Engineer: The target is 5-carboxymethyl-2-hydroxymuconate isomerase from an Oceanospirillaceae bacterium.

Target sequence: MPHCVIEISNQLSNSVTPEKLLRSVFEVHVKSGLFEPDHIKVRCTGYDHQVCGTGSDRFIHATSHIMAGRTPEQKKGLSNMIVQCLIDLGITSAAMSAQVVDLDPSYVTFSD

Starting binder: GLSPAERAKLMAFRIEFYVSFYLMYLSQQRQLEELEEAAETDPEAAEAYEREKRLAAQMEKGLEEAYEELEEKLEALRAQ

In silico complex, binder last:
Amino acid sequence: MPHCVIEISNQLSNSVTPEKLLRSVFEVHVKSGLFEPDHIKVRCTGYDHQVCGTGSDRFIHATSHIMAGRTPEQKKGLSNMIVQCLIDLGITSAAMSAQVVDLDPSYVTFSD
Amino acid sequence: GLSPAERAKLMAFRIEFYVSFYLMYLSQQRQLEELEEAAETDPEAAEAYEREKRLAAQMEKGLEEAYEELEEKLEALRAQ
Repeated sequence: MPHCVIEISNQLSNSVTPEKLLRSVFEVHVKSGLFEPDHIKVRCTGYDHQVCGTGSDRFIHATSHIMAGRTPEQKKGLSNMIVQCLIDLGITSAAMSAQVVDLDPSYVTFSD
Repeated sequence: GLSPAERAKLMAFRIEFYVSFYLMYLSQQRQLEELEEAAETDPEAAEAYEREKRLAAQMEKGLEEAYEELEEKLEALRAQ
């Protein structure tokens, strides 16, 4: 149910491996206590070309798509947890951000 | 290394992170109280209550760890 999509500058691959990034963000979703661990899905995609106002031209942005019904405090808290996770991974020369978005009622899944 | 200004910014964010996590916890506790009350007469609410209680235990553990990390970072700043 939660789908977390991480968009990252490929230049950051020397700072953090995709495996460590994905595992760390997965564990943050577990620690949040908002989701059954078996429902959490995290993935990333990289960008070769970007412009960022910070001048470093590096970014990482996570969007967690969750079921509707969580409070603003729960959603803001999850966003802050994700950003702190990125900081703790040692990512320092990049614009870092996260957001939480309610999945539309049209959302359908099939899994065991 | 990091400048004093950079360290202060990171600490400010860590404090904000902890406060927001604690507010998540308070929201969860209010939802649990509502579910516990509904569970007295509704089997589906009782099932939801037990699930959310288990999830809340994970949140409490995460919050405890976040507090310990905050204390460690504050102590490191004092030692500078």

Structures and outcomes alike come from computation, not measurement, so read every effect on binding as a prediction.

The first design is F13K, in the binder's first helix. What does Phe13 touch, and how does Lys do?

Analyst: Phe13 lies against Asn80, Val83, Gln84 and Ile87 on a target helix. The change ranks about level with the starting binder, which stays the running best. Lys13 hydrogen-bonds to Asn80 and still covers Ile87, but it loses Val83 and Gln84. The new polar contact may roughly offset the lost aromatic cover.

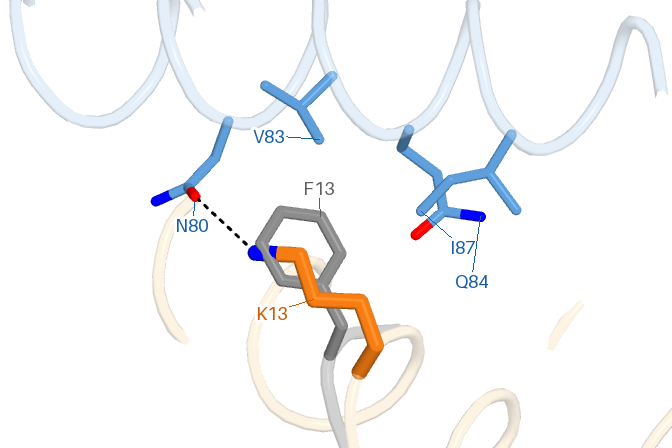
F13K: the binder's old Phe13 in gray and new Lys13 in orange, with the target's Asn80, Val83, Gln84 and Ile87 in blue. Only one of the repeated predictions is pictured each time, with dashes for its possible hydrogen bonds; some don't hold up in repeat predictions, and the text doesn't count them.

Engineer: Next is E16Q + F21L + Q31N + E52Q, made on the starting binder. What is at stake there?

Analyst: In the first helix, Glu16 sits near the target's Asn80, Phe21 covers Met81, and Gln31 hydrogen-bonds to Gln74. In the second helix, Glu52 forms a salt bridge with Arg70. Together the changes are computed to be strongly unfavorable, and the running best stands. The model no longer places the binder with confidence, so there are no new contacts to compare, and the drop can't be pinned on any one change.

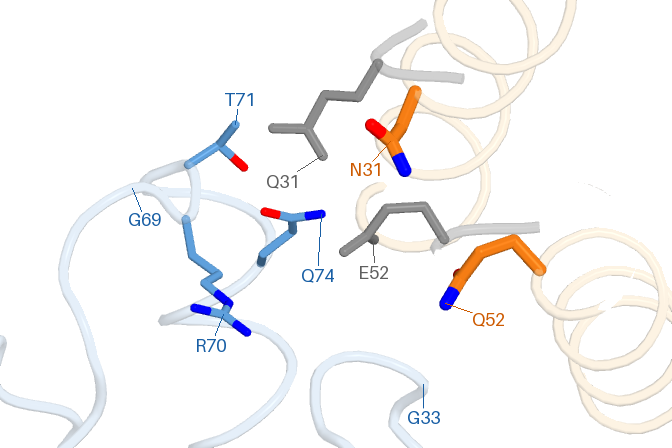
Q31N and E52Q on the binder, with the target's Gly33, Gly69, Arg70, Thr71 and Gln74.

Engineer: Then R14K + S27N + Q58S + M59I, again on the starting binder?

Analyst: Arg14 pairs with the target's Asp88 and covers Gln84, while Ser27 rests on Gln74. On the second helix, Gln58 meets Val30, and Met59 covers Ser32 and Gly33. This design ranks far lower and is dropped. Lys14, Asn27 and Ser58 make only marginal contact, and Ile59 keeps Ser32 alone. Thinner contact overall probably contributes, but the four changes can't be separated.

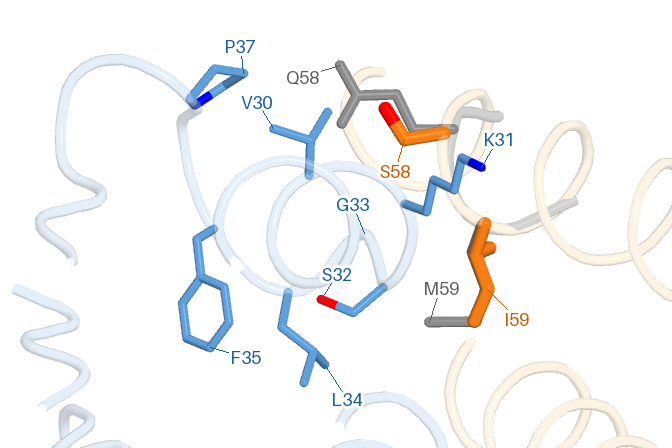
M59I and Q58S on the binder's second helix, with the target's Val30, Lys31, Ser32, Gly33, Leu34, Phe35 and Pro37.

Engineer: A single change now, G62S, in the second helix.

Analyst: Gly62 comes near the target's Lys31 but offers no side chain. Adding one is computed to be favorable, and G62S becomes the running best. Ser62 hydrogen-bonds to the backbone of Lys31 and rests against that residue. The binder's Arg51 loses its contact with Glu36, and Glu65 its salt bridge with Lys31, so the gain likely comes from the hydroxyl that Gly lacks.

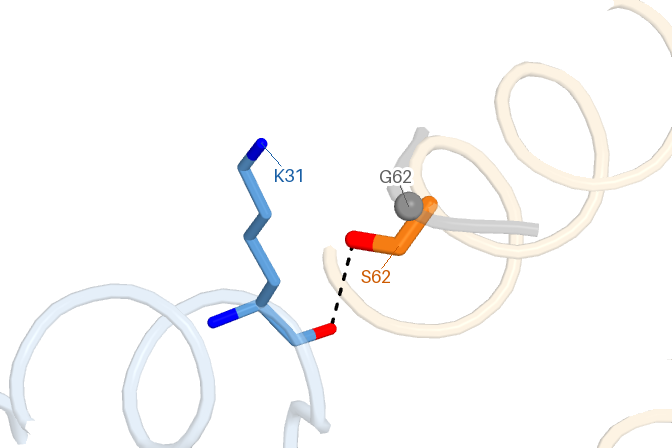
G62S on the binder, beside the target's Lys31.

Engineer: On that background, S27A. What does Ser27 do there?

Analyst: It hydrogen-bonds to Thr71, in a target loop. The change ranks lower, and the running best keeps Ser27. Ala27 rests on Gln74 but has no hydroxyl, which probably accounts for the lost bond. New hydrogen bonds from the binder's Gln28 and Gln31 to the same loop don't make up the difference.

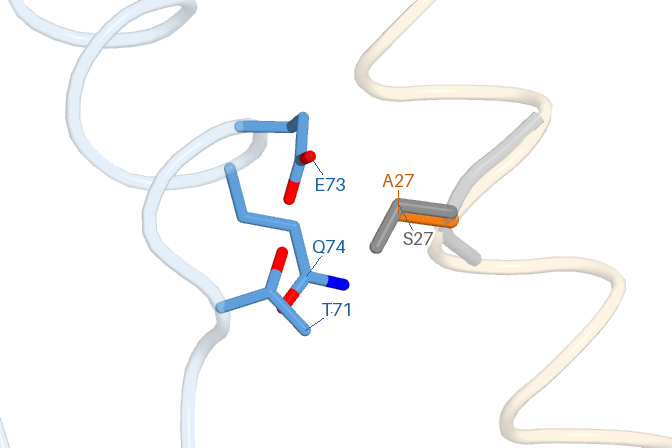
S27A on the binder, with the target's Thr71, Glu73 and Gln74.

Engineer: And M24N + Q31H + R51I + A56Y?

Analyst: Met24 is a broad nonpolar contact, reaching Ser32, Leu34, Gln74, Gly77 and Met81 on the target. Gln31 hydrogen-bonds to Gln74, while Arg51 and Ala56 only graze Glu36 and Gly33. The set is computed to be strongly unfavorable and goes no further. Asn24 keeps only Gln74, His31 and Tyr56 settle on nothing, and Ile51 covers Glu36. A small polar side chain seems a poor stand-in for Met24, though the other changes may share the blame.

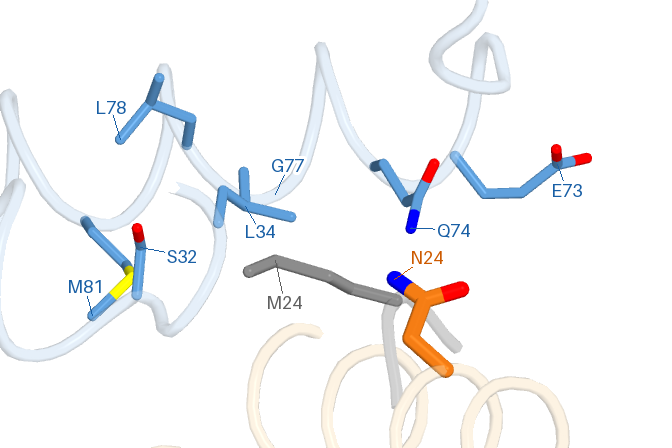
M24N on the binder, with the target's Ser32, Leu34, Glu73, Gln74, Gly77, Leu78 and Met81.

Engineer: Next, F17L alone, in the first helix.

Analyst: Phe17 covers the target's Asn80, Met81 and Gln84. Leu ranks far lower, so Phe17 stays in the running best. Leu17 still reaches Asn80 and Gln84 but not Met81, and the binder's Phe13 also lets go of Gln84. Some lost cover fits the direction of the result, but these contacts don't fully explain so large a drop.

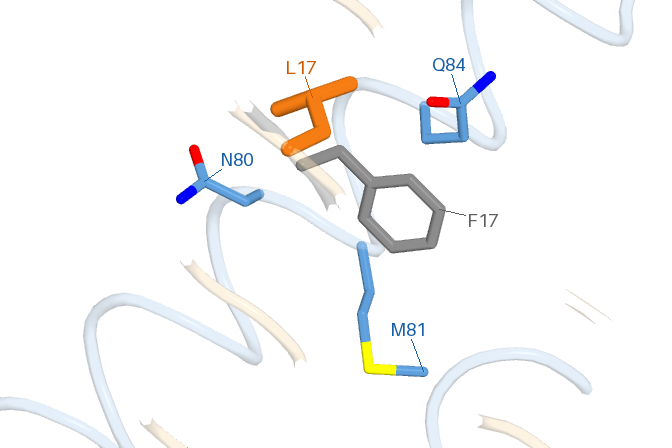
F17L on the binder, with the target's Asn80, Met81 and Gln84.

Engineer: What about L10R + E16Q + F21M + E50R?

Analyst: Leu10 covers the target's Ile87, Glu16 sits near Asn80, and Phe21 covers Met81. Glu50, on the second helix, has no steady partner. The combined design ranks higher and becomes the running best, carrying all four changes. Arg10 keeps Ile87 and adds a hydrogen bond to the backbone of Ile91, Gln16 hydrogen-bonds to Asn80, and Met21 still covers Met81. Arg50 touches nothing steadily. The added polar contacts may help, but the gain belongs to the set.

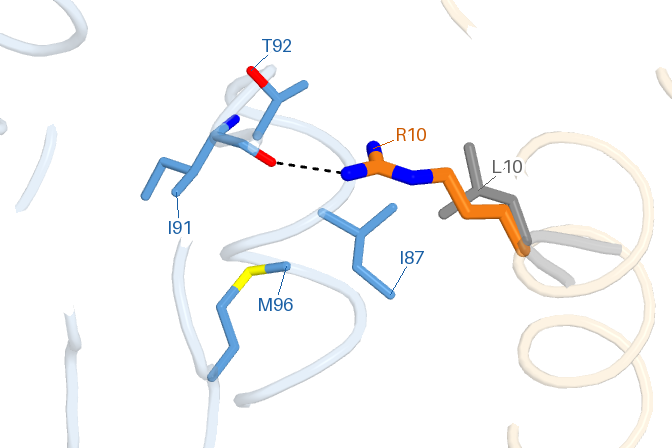
L10R on the binder, with the target's Ile87, Ile91, Thr92 and Met96.

Engineer: On this background, F17L returns with company: L2I + F17L + Q31M + M59L.

Analyst: Phe17 now covers the target's Met81 and Gln84, and Gln31 hydrogen-bonds to Gln74. Leu2 skims Thr92, and Met59 lies close to Lys31, Ser32 and Gly33. The design ranks about level, so the running best doesn't change. Leu17 reaches Asn80, Met81 and Gln84, and residue 59 gains a backbone-to-backbone hydrogen bond with Lys31. Against that, Met31 loses the bond to Gln74, and Arg10 loses its contacts with Ile87 and Ile91. Gains and losses may simply cancel.

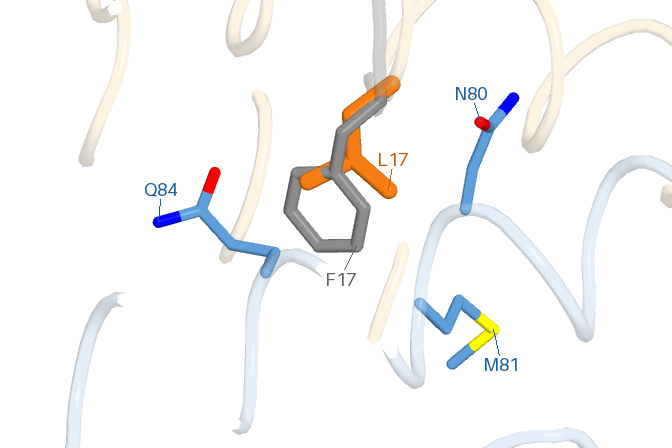
F17L on the binder in its second setting, with the target's Asn80, Met81 and Gln84.

Engineer: Now S27A + R54F + L55F + S62R.

Analyst: Ser27 hydrogen-bonds to the target's Thr71. On the second helix, Arg54 pairs with Glu36, Leu55 covers Phe35, and Ser62 holds the backbone of Lys31. The set ranks far lower and is set aside. Ala27 and Phe55 make only slight contact, Phe54 finds no partner, and Arg62 rests on Lys31 without the hydrogen bond. Phe can't replace the charge Arg54 offers Glu36, which may be part of the cost.

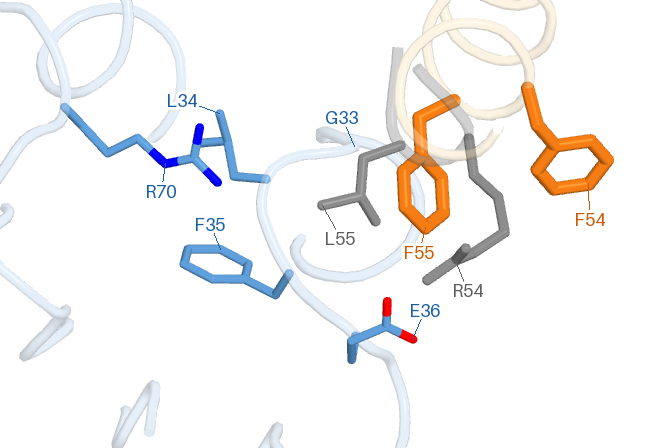
L55F and R54F on the binder, with the target's Gly33, Leu34, Phe35, Glu36 and Arg70.

Engineer: Q16E + L23I + E52M + R54A, then?

Analyst: Gln16 hydrogen-bonds to the target's Asn80, and Leu23 covers Glu73. Glu52 and Arg54 form salt bridges with Arg70 and Glu36. The combination is computed to be unfavorable, leaving the running best in place. Glu16 only nears Asn80, Ile23 keeps Glu73, and Met52 and Ala54 have no steady contact. Losing both salt bridges is a likely contributor, since neither new side chain carries a charge.

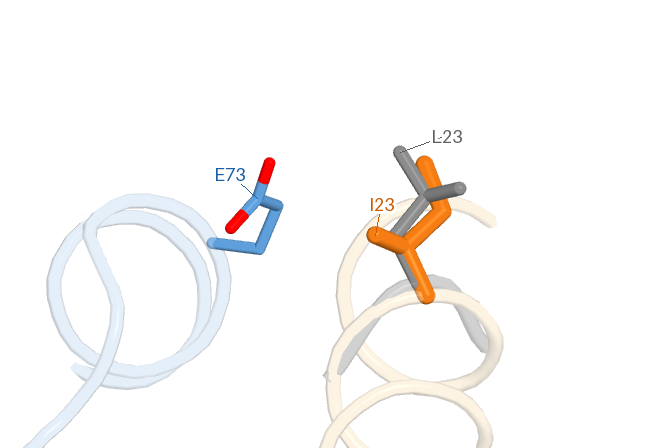
L23I on the binder, beside the target's Glu73.

Engineer: What of F13D + F17N + L55I + S62D?

Analyst: Phe13 covers the target's Asn80, Val83, Gln84 and Ile87, while Phe17 covers Met81 and Gln84. Leu55 meets Phe35, and Ser62 hydrogen-bonds to the backbone of Lys31. The outcome is strongly unfavorable by computation, and nothing is carried forward. The binder's placement becomes uncertain, so the contacts can't show which change matters most.

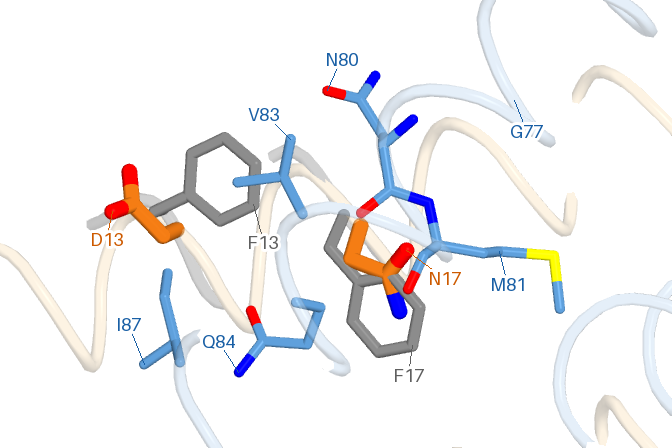
F17N and F13D on the binder, with the target's Gly77, Asn80, Met81, Val83, Gln84 and Ile87.

Engineer: And M24Q + S27N + L55K + A56F?

Analyst: Met24 covers the target's Leu34, Gln74, Gly77 and Met81, Ser27 hydrogen-bonds to Thr71, and Leu55 covers Phe35. Ala56 merely approaches Gly33. This design ranks far lower, and the running best holds. Again the model gives no dependable placement. Polar Gln24 and charged Lys55 both replace nonpolar side chains, which may hurt, but no change is isolated.

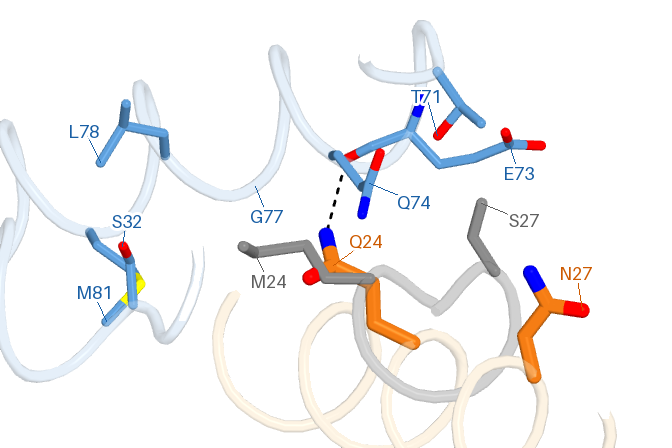
M24Q and S27N on the binder, with the target's Ser32, Thr71, Glu73, Gln74, Gly77, Leu78 and Met81.

Engineer: Next is F17T + Q28L + M59L + A76E.

Analyst: Phe17 covers the target's Met81 and Gln84, Gln28 hydrogen-bonds to the backbone of Gly33, and Met59 lies near Lys31, Ser32 and Gly33. Ala76 has no steady contact. Together the changes are computed to be favorable, and all four enter the running best. Thr17 hydrogen-bonds to Asn80 and Gln84, Leu28 covers Leu34 and Gln74, and Leu59 rests on Ser32. Glu76 still touches nothing. Thr17's polar contacts may repay the lost aromatic cover, though the credit is shared.

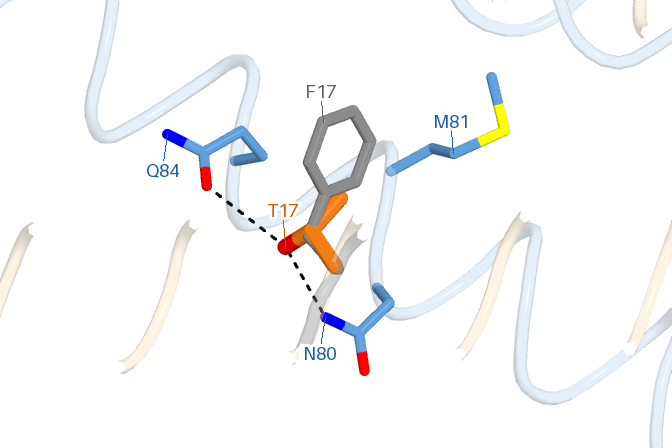
F17T on the binder, with the target's Asn80, Met81 and Gln84.

Engineer: On that background, S27P by itself.

Analyst: Ser27 now hydrogen-bonds to both Thr71 and Gln74 on the target. Pro ranks lower, so Ser27 remains. Pro27 has no steady contact, Leu28 loses Leu34 and Gln74, and Gln31 loses its bond to Gln74. Like Ala, Pro lacks the hydroxyl, which probably explains part of the loss.

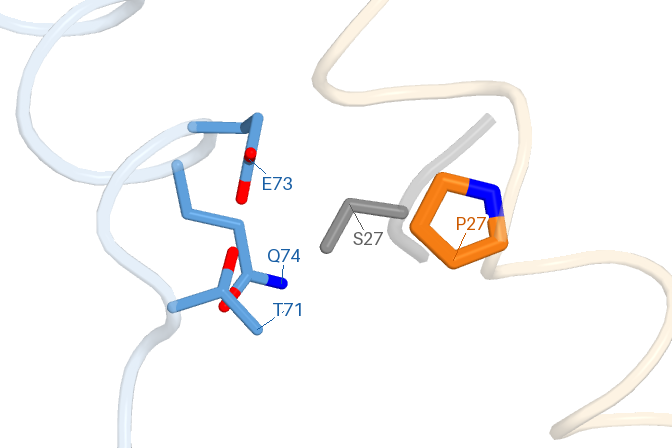
S27P on the binder, with the target's Thr71, Glu73 and Gln74.

Engineer: And F13L + S27L + L55F + S62N?

Analyst: Phe13 covers the target's Val83, Gln84 and Ile87, and Ser27 holds Thr71 and Gln74. Leu55 covers Phe35 and Glu36, and Ser62 holds the backbone of Lys31. The set ranks far lower and isn't kept. Leu13 loses Gln84, and Leu27 moves to Glu73 without either hydrogen bond. Phe55 actually gains contacts, and Asn62 keeps its bond to Lys31. The loss of Ser27's hydroxyl is a plausible factor, but the changes came together.

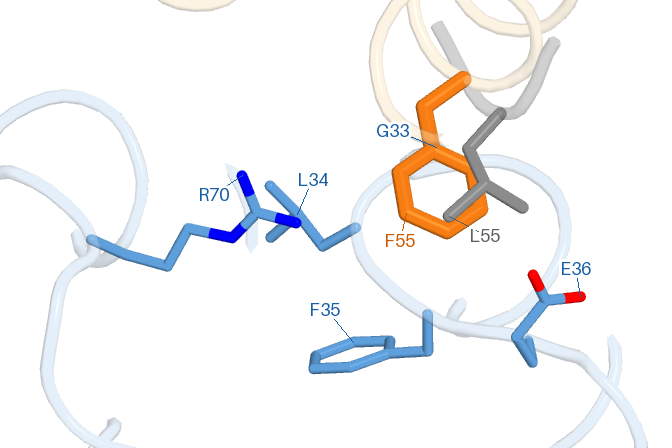
L55F on the binder, with the target's Gly33, Leu34, Phe35, Glu36 and Arg70.

Engineer: So which design is best overall?

Analyst: The one carrying G62S, then L10R + E16Q + F21M + E50R, then F17T + Q28L + M59L + A76E. It is predicted to rank far above the starting binder, with a confidently modelled interface.

Best design: GLSPAERAKRMAFRIQTYVSMYLMYLSLQRQLEELEEAAETDPEAAEAYRREKRLAAQLEKSLEEAYEELEEKLEELRAQ

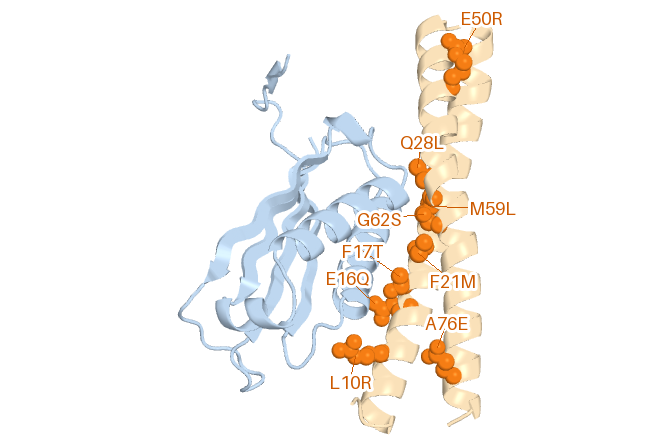
The whole final complex, with the target in pale blue, the binder in pale orange, and the side chains that differ from the start as orange spheres.

Engineer: What does this target want from a binder?

Analyst: The predictions favor a first helix that mixes nonpolar cover with well-placed polar groups. The clearest lesson is Ser27: Ala and Pro each rank lower alone, so a small hydroxyl side chain suits Thr71 and Gln74. On the second helix, Ser62 is the other isolated result, favored over Gly for its hold on Lys31's backbone. Arg, Asp and Asn there appear only in losing sets.

Other positions carry more doubt. Met24 should probably stay nonpolar, since Asn and Gln both appear in poor sets. Phe13 is a sound default, though Lys is about level. Position 17 depends on its surroundings: Leu alone is poor, Leu in a later set is level, and Thr belongs to a favored set. Arg10, Gln16 and Leu28 also come from favored sets, without individual proof.

Keep Glu52 and Arg54 opposite the target's Arg70 and Glu36, because uncharged replacements occur only in losing sets. Leu55 is likewise best left alone, and Leu59 is acceptable. Avoid giving up Ser27's hydroxyl, or putting polar side chains in Met24's place. One open question is the binder's Glu69, which sits near the target's Asp88 with the same charge and was never changed.